A nanobody against a DUF1971 domain

A surface rich in proline, glycine and leucine offers a binder few polar side chains to hold, so recognition has to rely largely on shape and exposed backbone. Such a patch, flanked by lysines, is the site addressed here on a DUF1971 domain-containing protein from Endozoicomonas. Every structure and outcome below is computed, and none is measured.

Target sequence: MNSLPDHVMAYKKTPVFTQGSMPPGLLKTHKTKQGVWGVLSVLEGSVVFCPEQEDAKKIKLSAGDQWVIQPDQEHHLELDGLVSCYVEFYK

Starting nanobody: QVQLQESGGGLVQAGGSLRLSCAASGNTRSIDATGWYRQAPGKEREFVAGISRRGSFYADSVKGRFTISRDNAKNTVYLQMNSLKPEDTAVYYCAADLEGEPPAYWGQGTQVTVSS

Predicted starting complex, target first:
């Protein structure tokens, strides 16, 4: 189950990003700060979530989808056209 | 807390080269990644190239022609643009994000015009 633990609380939300404003750090292998969960929410279009772990599958996220980003999970986003999305951080 | 200033744009004939510079000031130690984006008239801004501690990465349209690099002593990121084509004509922007702090900070842009 890809869900947040019951004990974490939201503390920061990014602005909405598009394919033309996506921060460069999200497009190359990175992870959240220690102990920080993220929830990626896609408002329009699509983006691909790419975990870096061996055997992990890329996940295409479309409008209305959300994805929980775990602490210490190295990943990056791949642009595949138009997108509007944002991330909310929990700890 | 970070200011970015692009320079090095201008007019160049097709097949030519330019090097763009993105100079950072302010809280530069917190910069995690820096990227170049471009916007042609009437088009949406698009990603061109980026650099972080994990390496450099490029849009498919510029691979093999453009090279991004960093000079940490000068807090400056460069975009070397070779084999320029008229379709590379655009305003080029640099952007940098701080560790643990998306969104990115943006420069004002520098015009690149490639004539045939």
């Amino acid at each position: 189950m890809n869900s947040l633990p019951d004990h974490v609380m939201a503390y920061k939300k990014t602005p909405v990003f598009t394919q033309g404003s996506m921060p460069p750090g999200l497009l190359k292998t990175h992870k959240t700060k220690q102990g920080v969960w993220g929830v990626l929410s896609v408002l329009e279009g699509s983006v691909v979530f790419c975990p870096e772990q061996e055997d992990a599958k890329k996940i295409k996220l479309s409008a209305g989808d959300q994805w929980v980003i775990q602490p210490d999970q190295e990943h990056h986003l791949e642009l595949d056209g138009l997108v509007s999305c944002y991330v909310e951080f929990y700890k | 807390q970070v200011q970015l200033q692009e320079s090095g744009g201008g007019l160049v004939q097709a097949g030519g080269s330019l090097r763009l510079s993105c100079a950072a000031s302010g809280n530069t130690r917190s910069i995690d990644a820096t990227g170049w984006y471009r916007q042609a008239p009437g088009k949406e801004r698009e990603f061109v190239a980026g650099i972080s501690r994990r390496g450099s990465f490029y849009a498919d349209s510029v691979k093999g022609r453009f090279t991004i690099s960093r000079d940490n002593a000068k807090n400056t990121v460069y975009l070397q643009m070779n084999s320029l084509k008229p379709e590379d004509t655009a305003v080029y922007y640099c952007a940098a994000d701080l560790e643990g702090e998306p969104p990115a900070y943006w420069g004002q842009g520098t015009q690149v015009t490639v004539s045939s």

Numbering is sequential along each chain and follows no antibody scheme. The site centres on a loop ending at target P23 and the short helix from P24 to L27, with K28 just beyond. The binder's CDRs gather around this stretch, while its framework residues Y37 and R45 hydrogen-bond to the backbone of target M22 and G20. Each step makes one or more swaps in the parent sequence, meaning the best design so far. Swaps always refer to the binder.

Step 1. According to the prediction, the A104V variant binds better than the parent sequence, which it replaces. This CDR3 position rests against target P23 before and after, and valine's extra methyl groups plausibly cover the proline ring more fully. The gain comes even though binder P102 lets go of target P23 and F89, and binder P103 leaves target P15.

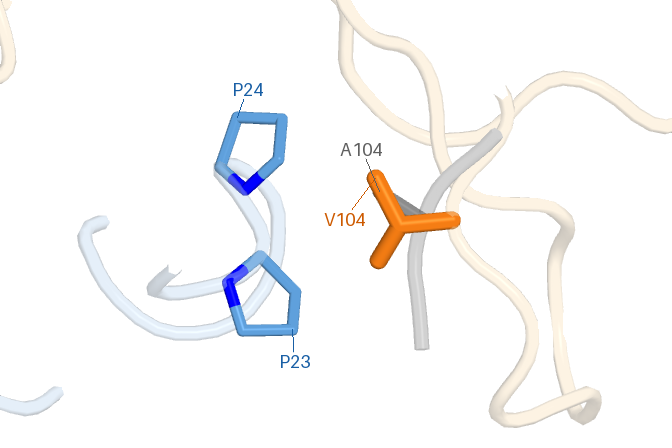
A104V beside target P23 and P24, with the old side chain gray, the new one orange and target residues blue. In every panel, a dashed line is a polar contact in that particular model; the text counts only contacts that most of the models share.

Step 2. A33L+R54Y+D97E severely compromises predicted affinity, and no reliable complex emerges. In the parent, A33 (CDR1) lies on target P24, R54 (CDR2) forms a salt bridge with target E74, and D97 (CDR3) hydrogen-bonds to the backbone of target G25. Crowding near the helix or loss of the charge pair could each contribute.

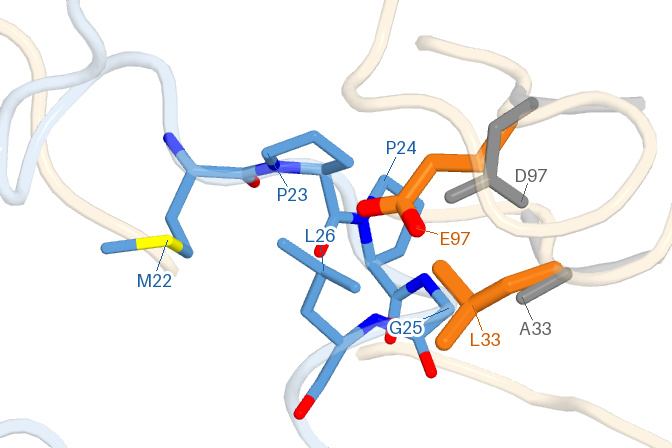
D97E and A33L, placed on the parent's pose, with target M22 through L26.

Step 3. Introducing S56H decreases predicted affinity. Serine at this CDR2 position only grazes target K28, and so does histidine. The larger ring gains no new partner, but the contacts do not explain why it does worse.

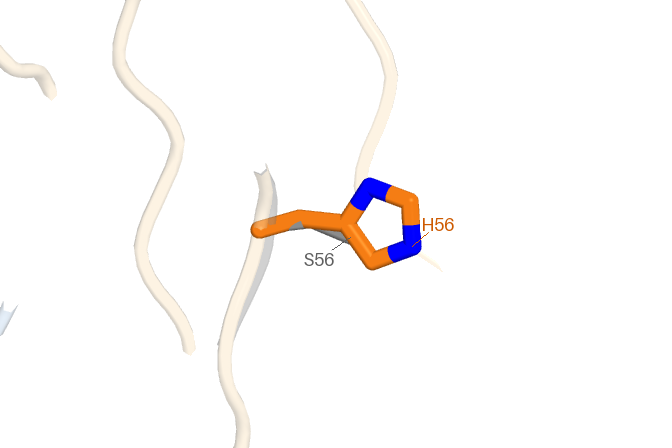
S56H, with no target residue close enough to be drawn.

Step 4. The G35Y variant's affinity probably sinks far below that of the parent sequence. G35 in CDR1 just brushes target P24, and with tyrosine there the binder has no dependable placement. The likely reason is that a large ring fills space the target's proline needs.

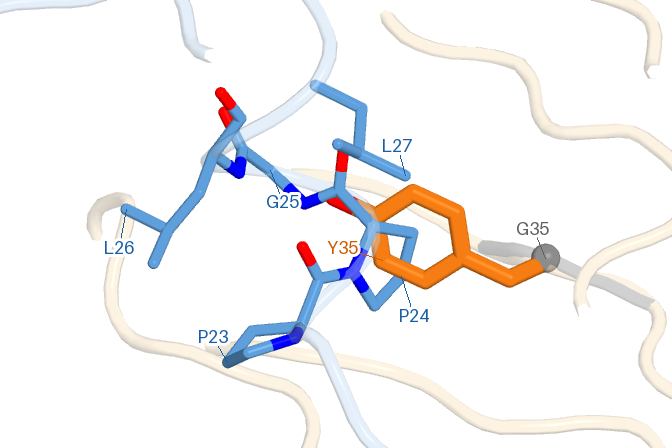
G35Y, placed on the parent's pose, with target P23 through L27.

Step 5. According to the prediction, A33F+R54K+F57L binds far worse than the parent sequence, with no trustworthy binding mode. It puts a bulky ring where A33 meets target P24 and removes the CDR2 ring, F57, that lies against target L27 and K28. Lysine keeps the charge at 54. The damage cannot be assigned to one swap.

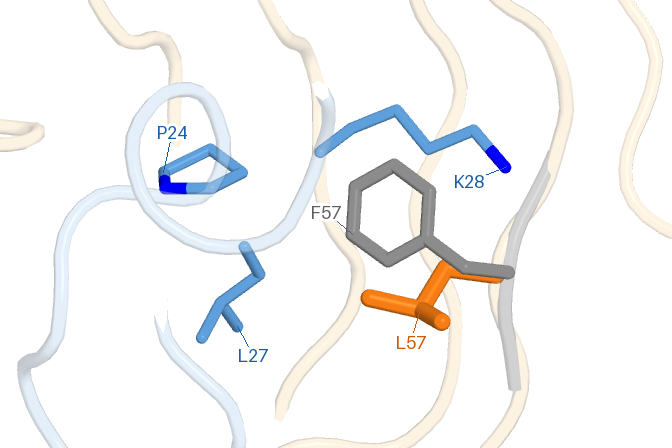
F57L, placed on the parent's pose, with target P24, L27 and K28.

Step 6. R54Q+F57W+D97L greatly compromises modelled affinity and leaves the binding geometry uncertain. Leucine has no side-chain group to replace D97's hydrogen bond to target G25, glutamine cannot form a salt bridge with target E74, and tryptophan needs more room beside target L27. Whether tryptophan alone would fit remains open.

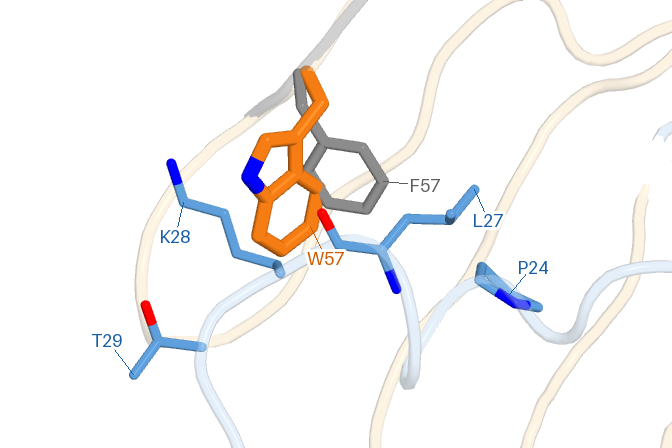
F57W, placed on the parent's pose, with target P24, L27, K28 and T29.

Step 7. Introducing V104I leaves predicted affinity about unchanged, so valine stays. Isoleucine rests on target P23 just as valine does, and binder F57 picks up a contact with target P24. A branched nonpolar side chain seems to suit the proline, with nothing evident to gain from another carbon.

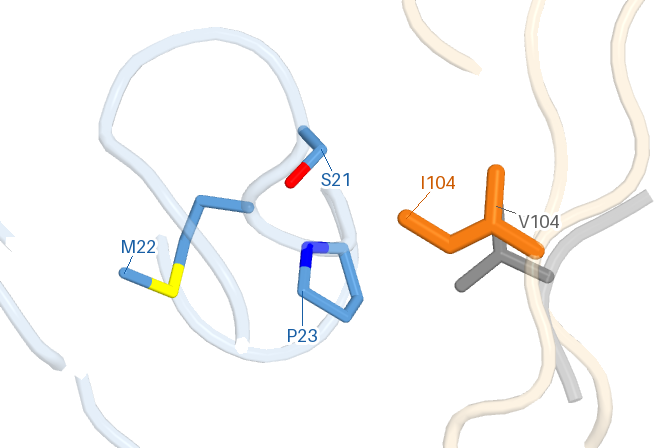
V104I beside target S21, M22 and P23.

Step 8. The affinity of G55S+S56T+P102V probably sinks below the parent's. In CDR3, V102 keeps proline's contact with target T14 and adds K12, but CDR2 positions 55 and 56 lose their faint touch on target K28. Binder R54 releases target K28, T29 and E74, while binder D32 and A33 engage K28 and R45 settles against target G20. These mixed changes single out no cause.

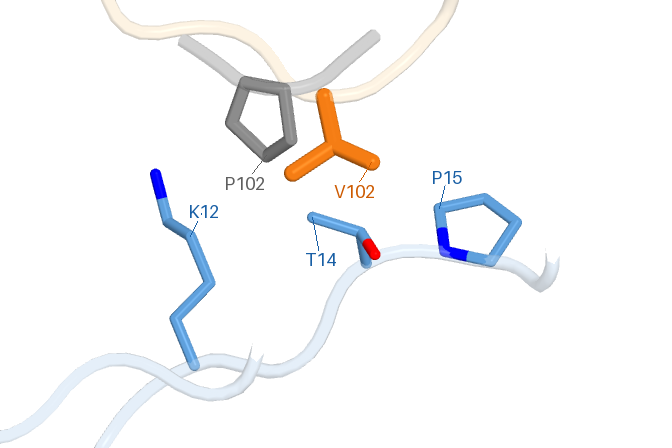
P102V beside target K12, T14 and P15.

Step 9. According to the prediction, G35A binds worse than the parent sequence. Alanine presses on target P24, where glycine only skims it. Taken with G35Y, this suggests that even a methyl group keeps the proline from seating well. An added contact can be a sign of crowding.

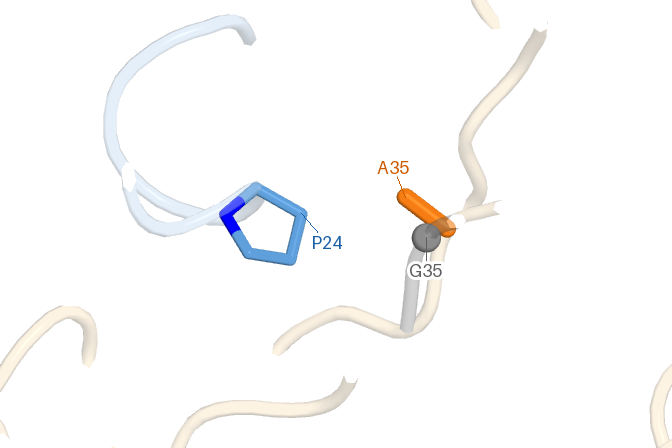
G35A beside target P24.

Step 10. F57L on its own sharply compromises predicted affinity. Leucine still touches target L27 but no longer reaches K28, and binder R54 loses K28 too. Phenylalanine's broad face presumably supports both the leucine and the hydrocarbon stem of the lysine. This swap could by itself account for much of the loss in step 5.

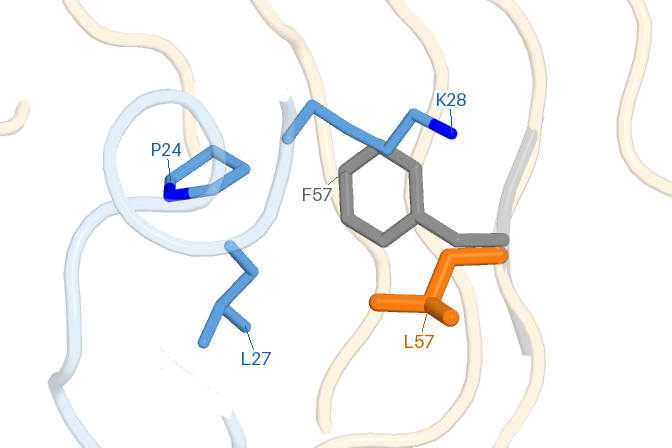
F57L beside target P24, L27 and K28.

Step 11. Introducing A33D+S52A+F57L greatly decreases predicted affinity, and the binder finds no convincing position. A33D puts a charge against the nonpolar ring of target P24, and S52A removes a CDR2 hydroxyl near target K28. Since F57L is already costly alone, little can be concluded about the other two.

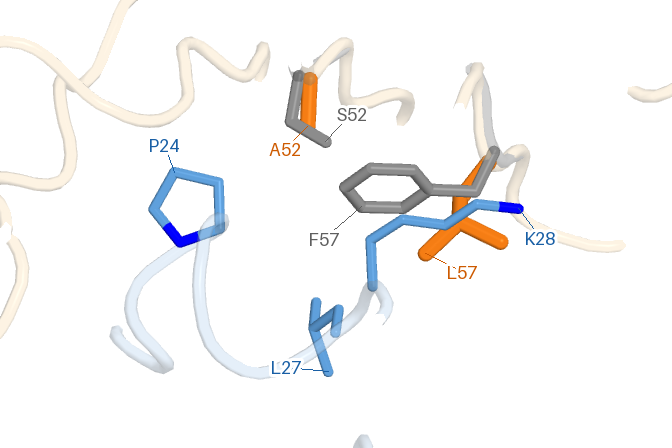
F57L and S52A, placed on the parent's pose, with target P24, L27 and K28.

Step 12. The R54W variant's affinity probably falls below the parent's. Tryptophan preserves arginine's packing on target K28 and T29 but cannot keep the salt bridge with target E74. In this parent, a large aromatic surface apparently does not make up for the lost charge pair.

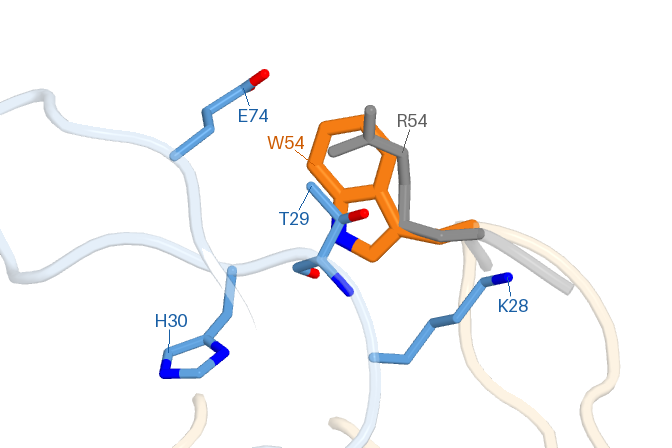
R54W beside target K28, T29, H30 and E74.

Step 13. According to the prediction, T34D+F57E+D97Y binds far worse than the parent sequence and yields no credible complex. T34 in CDR1 has only a marginal contact with target P24. The other swaps are easier suspects: a carboxylate replaces the ring on target L27, and a bulky tyrosine replaces the short partner of target G25. Their effects are not separated here.

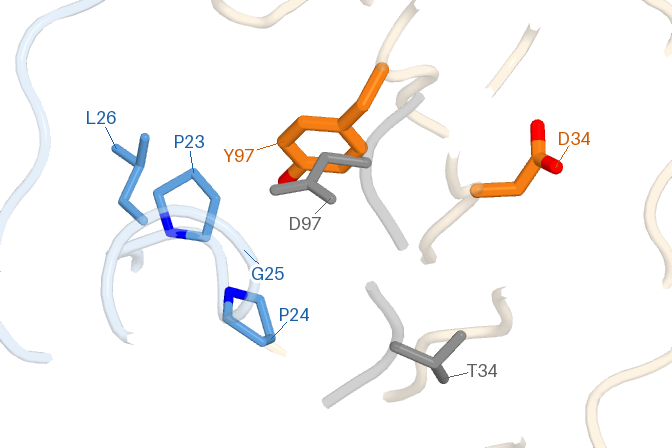
D97Y and T34D with target P23 through L26.

Step 14. S52I heavily compromises computed affinity. Serine only just reaches target K28, yet with isoleucine the complex can no longer be modelled with confidence. The branched side chain may crowd the lysine or disturb CDR2. As at position 35, light contact does not imply spare room.

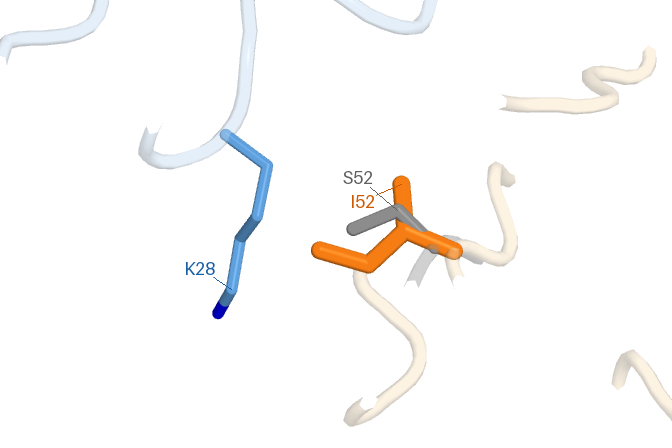
S52I beside target K28.

Step 15. Introducing D97E alone greatly decreases predicted affinity, leaving no well-defined bound arrangement. Aspartate fits against target P23 and P24 while hydrogen-bonding to the G25 backbone. Glutamate has the same charge and one more methylene, so length is the likely problem. This swap may be enough to explain step 2.

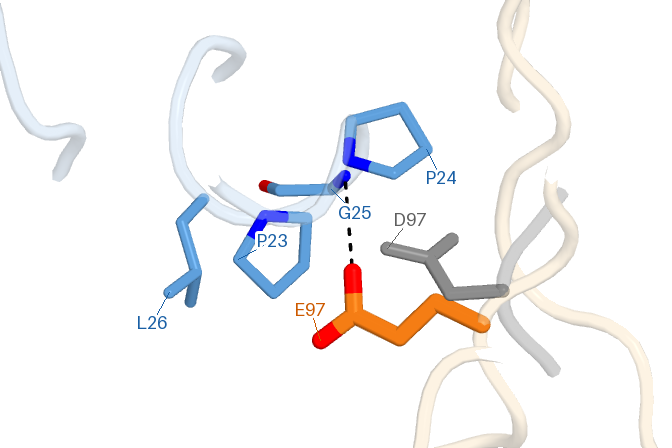
D97E beside target P23 through L26.

Step 16. The P102F variant's affinity probably rises above that of the parent sequence, and the swap is carried forward. Proline here touches only target T14, whereas phenylalanine also reaches F17, L26 and F89. Its ring appears to cover a hydrophobic patch beyond the reach of proline or the valine of step 8. That seems to outweigh the loss of a salt bridge between binder E101 and target K12.

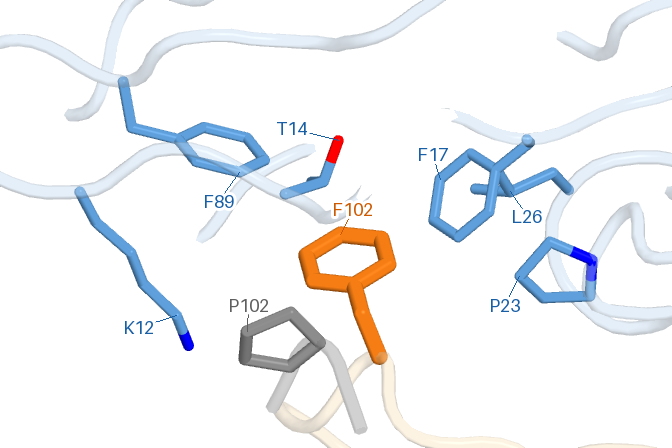
P102F among target K12, T14, F17, P23, L26 and F89.

Step 17. According to the prediction, G55S+D97N+P103E binds better than the parent sequence, and all three swaps are kept. N97, close to aspartate in size, retains target P23 and the hydrogen bond to G25, though it loses P24. S55 still grazes target K28, and CDR3 position 103 has no lasting contact before or after. Binder R54 gives up target K28, T29 and E74, while binder D32 forms a salt bridge with K28, S52 packs against it, and R45 gains packing on target G20. A similar rearrangement accompanies G55S in step 8, with the opposite outcome, so no single swap can take the credit.

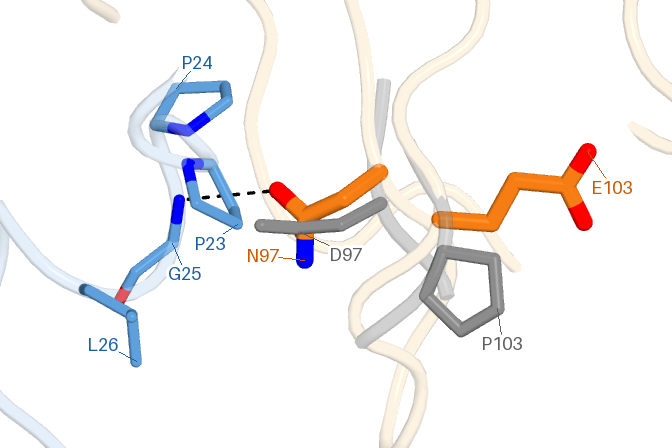
D97N and P103E with target P23 through L26.

Step 18. D32P strongly compromises predicted affinity. This CDR1 position loses its salt bridge with target K28, and proline makes only glancing contact with G25 and K28. New packing between binder Y37 and target P24 does not compensate. The charge pair probably matters, although proline may also distort the loop.

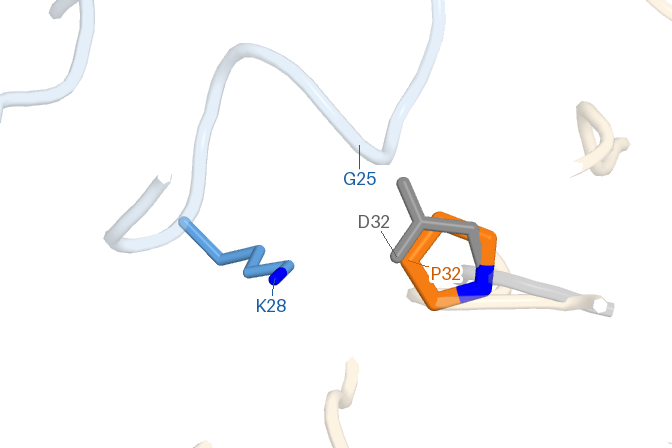
D32P beside target G25 and K28.

Step 19. Introducing G35P+F57N+N97Q greatly decreases predicted affinity, and no reliable placement remains. Each swap echoes an earlier loss: added bulk beside target P24, no aromatic ring on target L27 and K28, and a longer side chain facing target G25. Their separate shares are unknown.

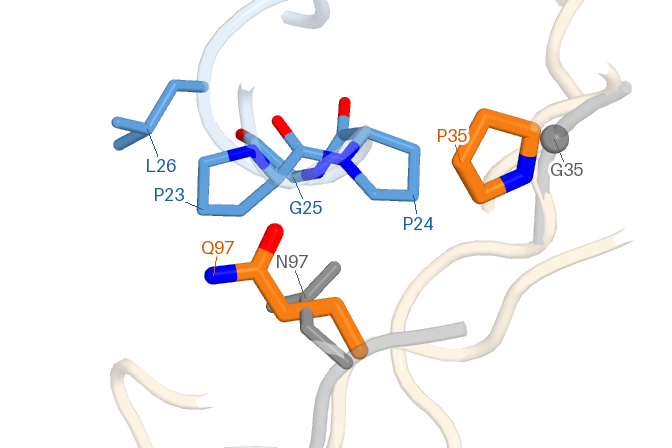
N97Q and G35P, placed on the parent's pose, with target P23 through L26.

The best design overall comes from step 17 and carries G55S+D97N+P102F+P103E+A104V. It is predicted to bind far better than the starting nanobody, with a confidently modelled interface.

Final sequence: QVQLQESGGGLVQAGGSLRLSCAASGNTRSIDATGWYRQAPGKEREFVAGISRRSSFYADSVKGRFTISRDNAKNTVYLQMNSLKPEDTAVYYCAANLEGEFEVYWGQGTQVTVSS

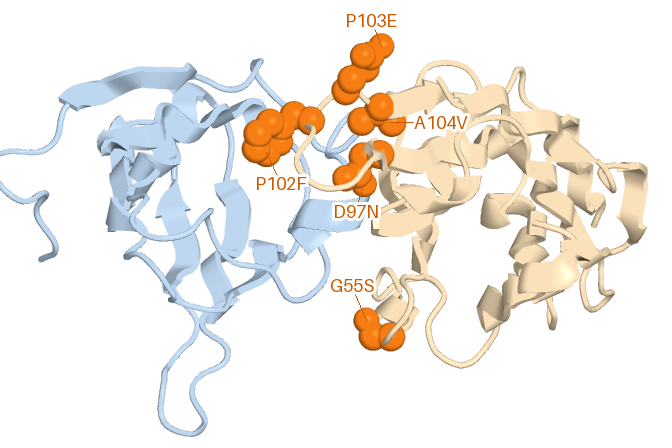
The whole final complex, with the target pale blue, the binder pale orange and side chains that differ from the start as orange spheres.

The predictions favor a binder that fits closely around the target's prolines and places aromatic rings on either side. Phenylalanine at 102 covers target F17, L26 and F89, and phenylalanine at 57 spans target L27 and K28. Valine or isoleucine at 104 suits target P23. Position 97 favors a short polar side chain, aspartate or asparagine, that can hydrogen-bond to the G25 backbone. Near target P24, glycine is preferred at 35, and alanine remains at 33, where alternatives appear only in combinations.

At target K28, the final model favors aspartate at 32 and a small serine at 52. The salt bridge from binder R54 to target E74 appears useful earlier but is absent from the best design. Framework Y37 and R45 hold the target's backbone and F47 lies on target L27 and L79, though none of these is varied.

The changes to avoid, by these predictions, are added bulk at 35, 52 or 56, a longer side chain at 97, loss of the ring at 57, and proline in place of D32.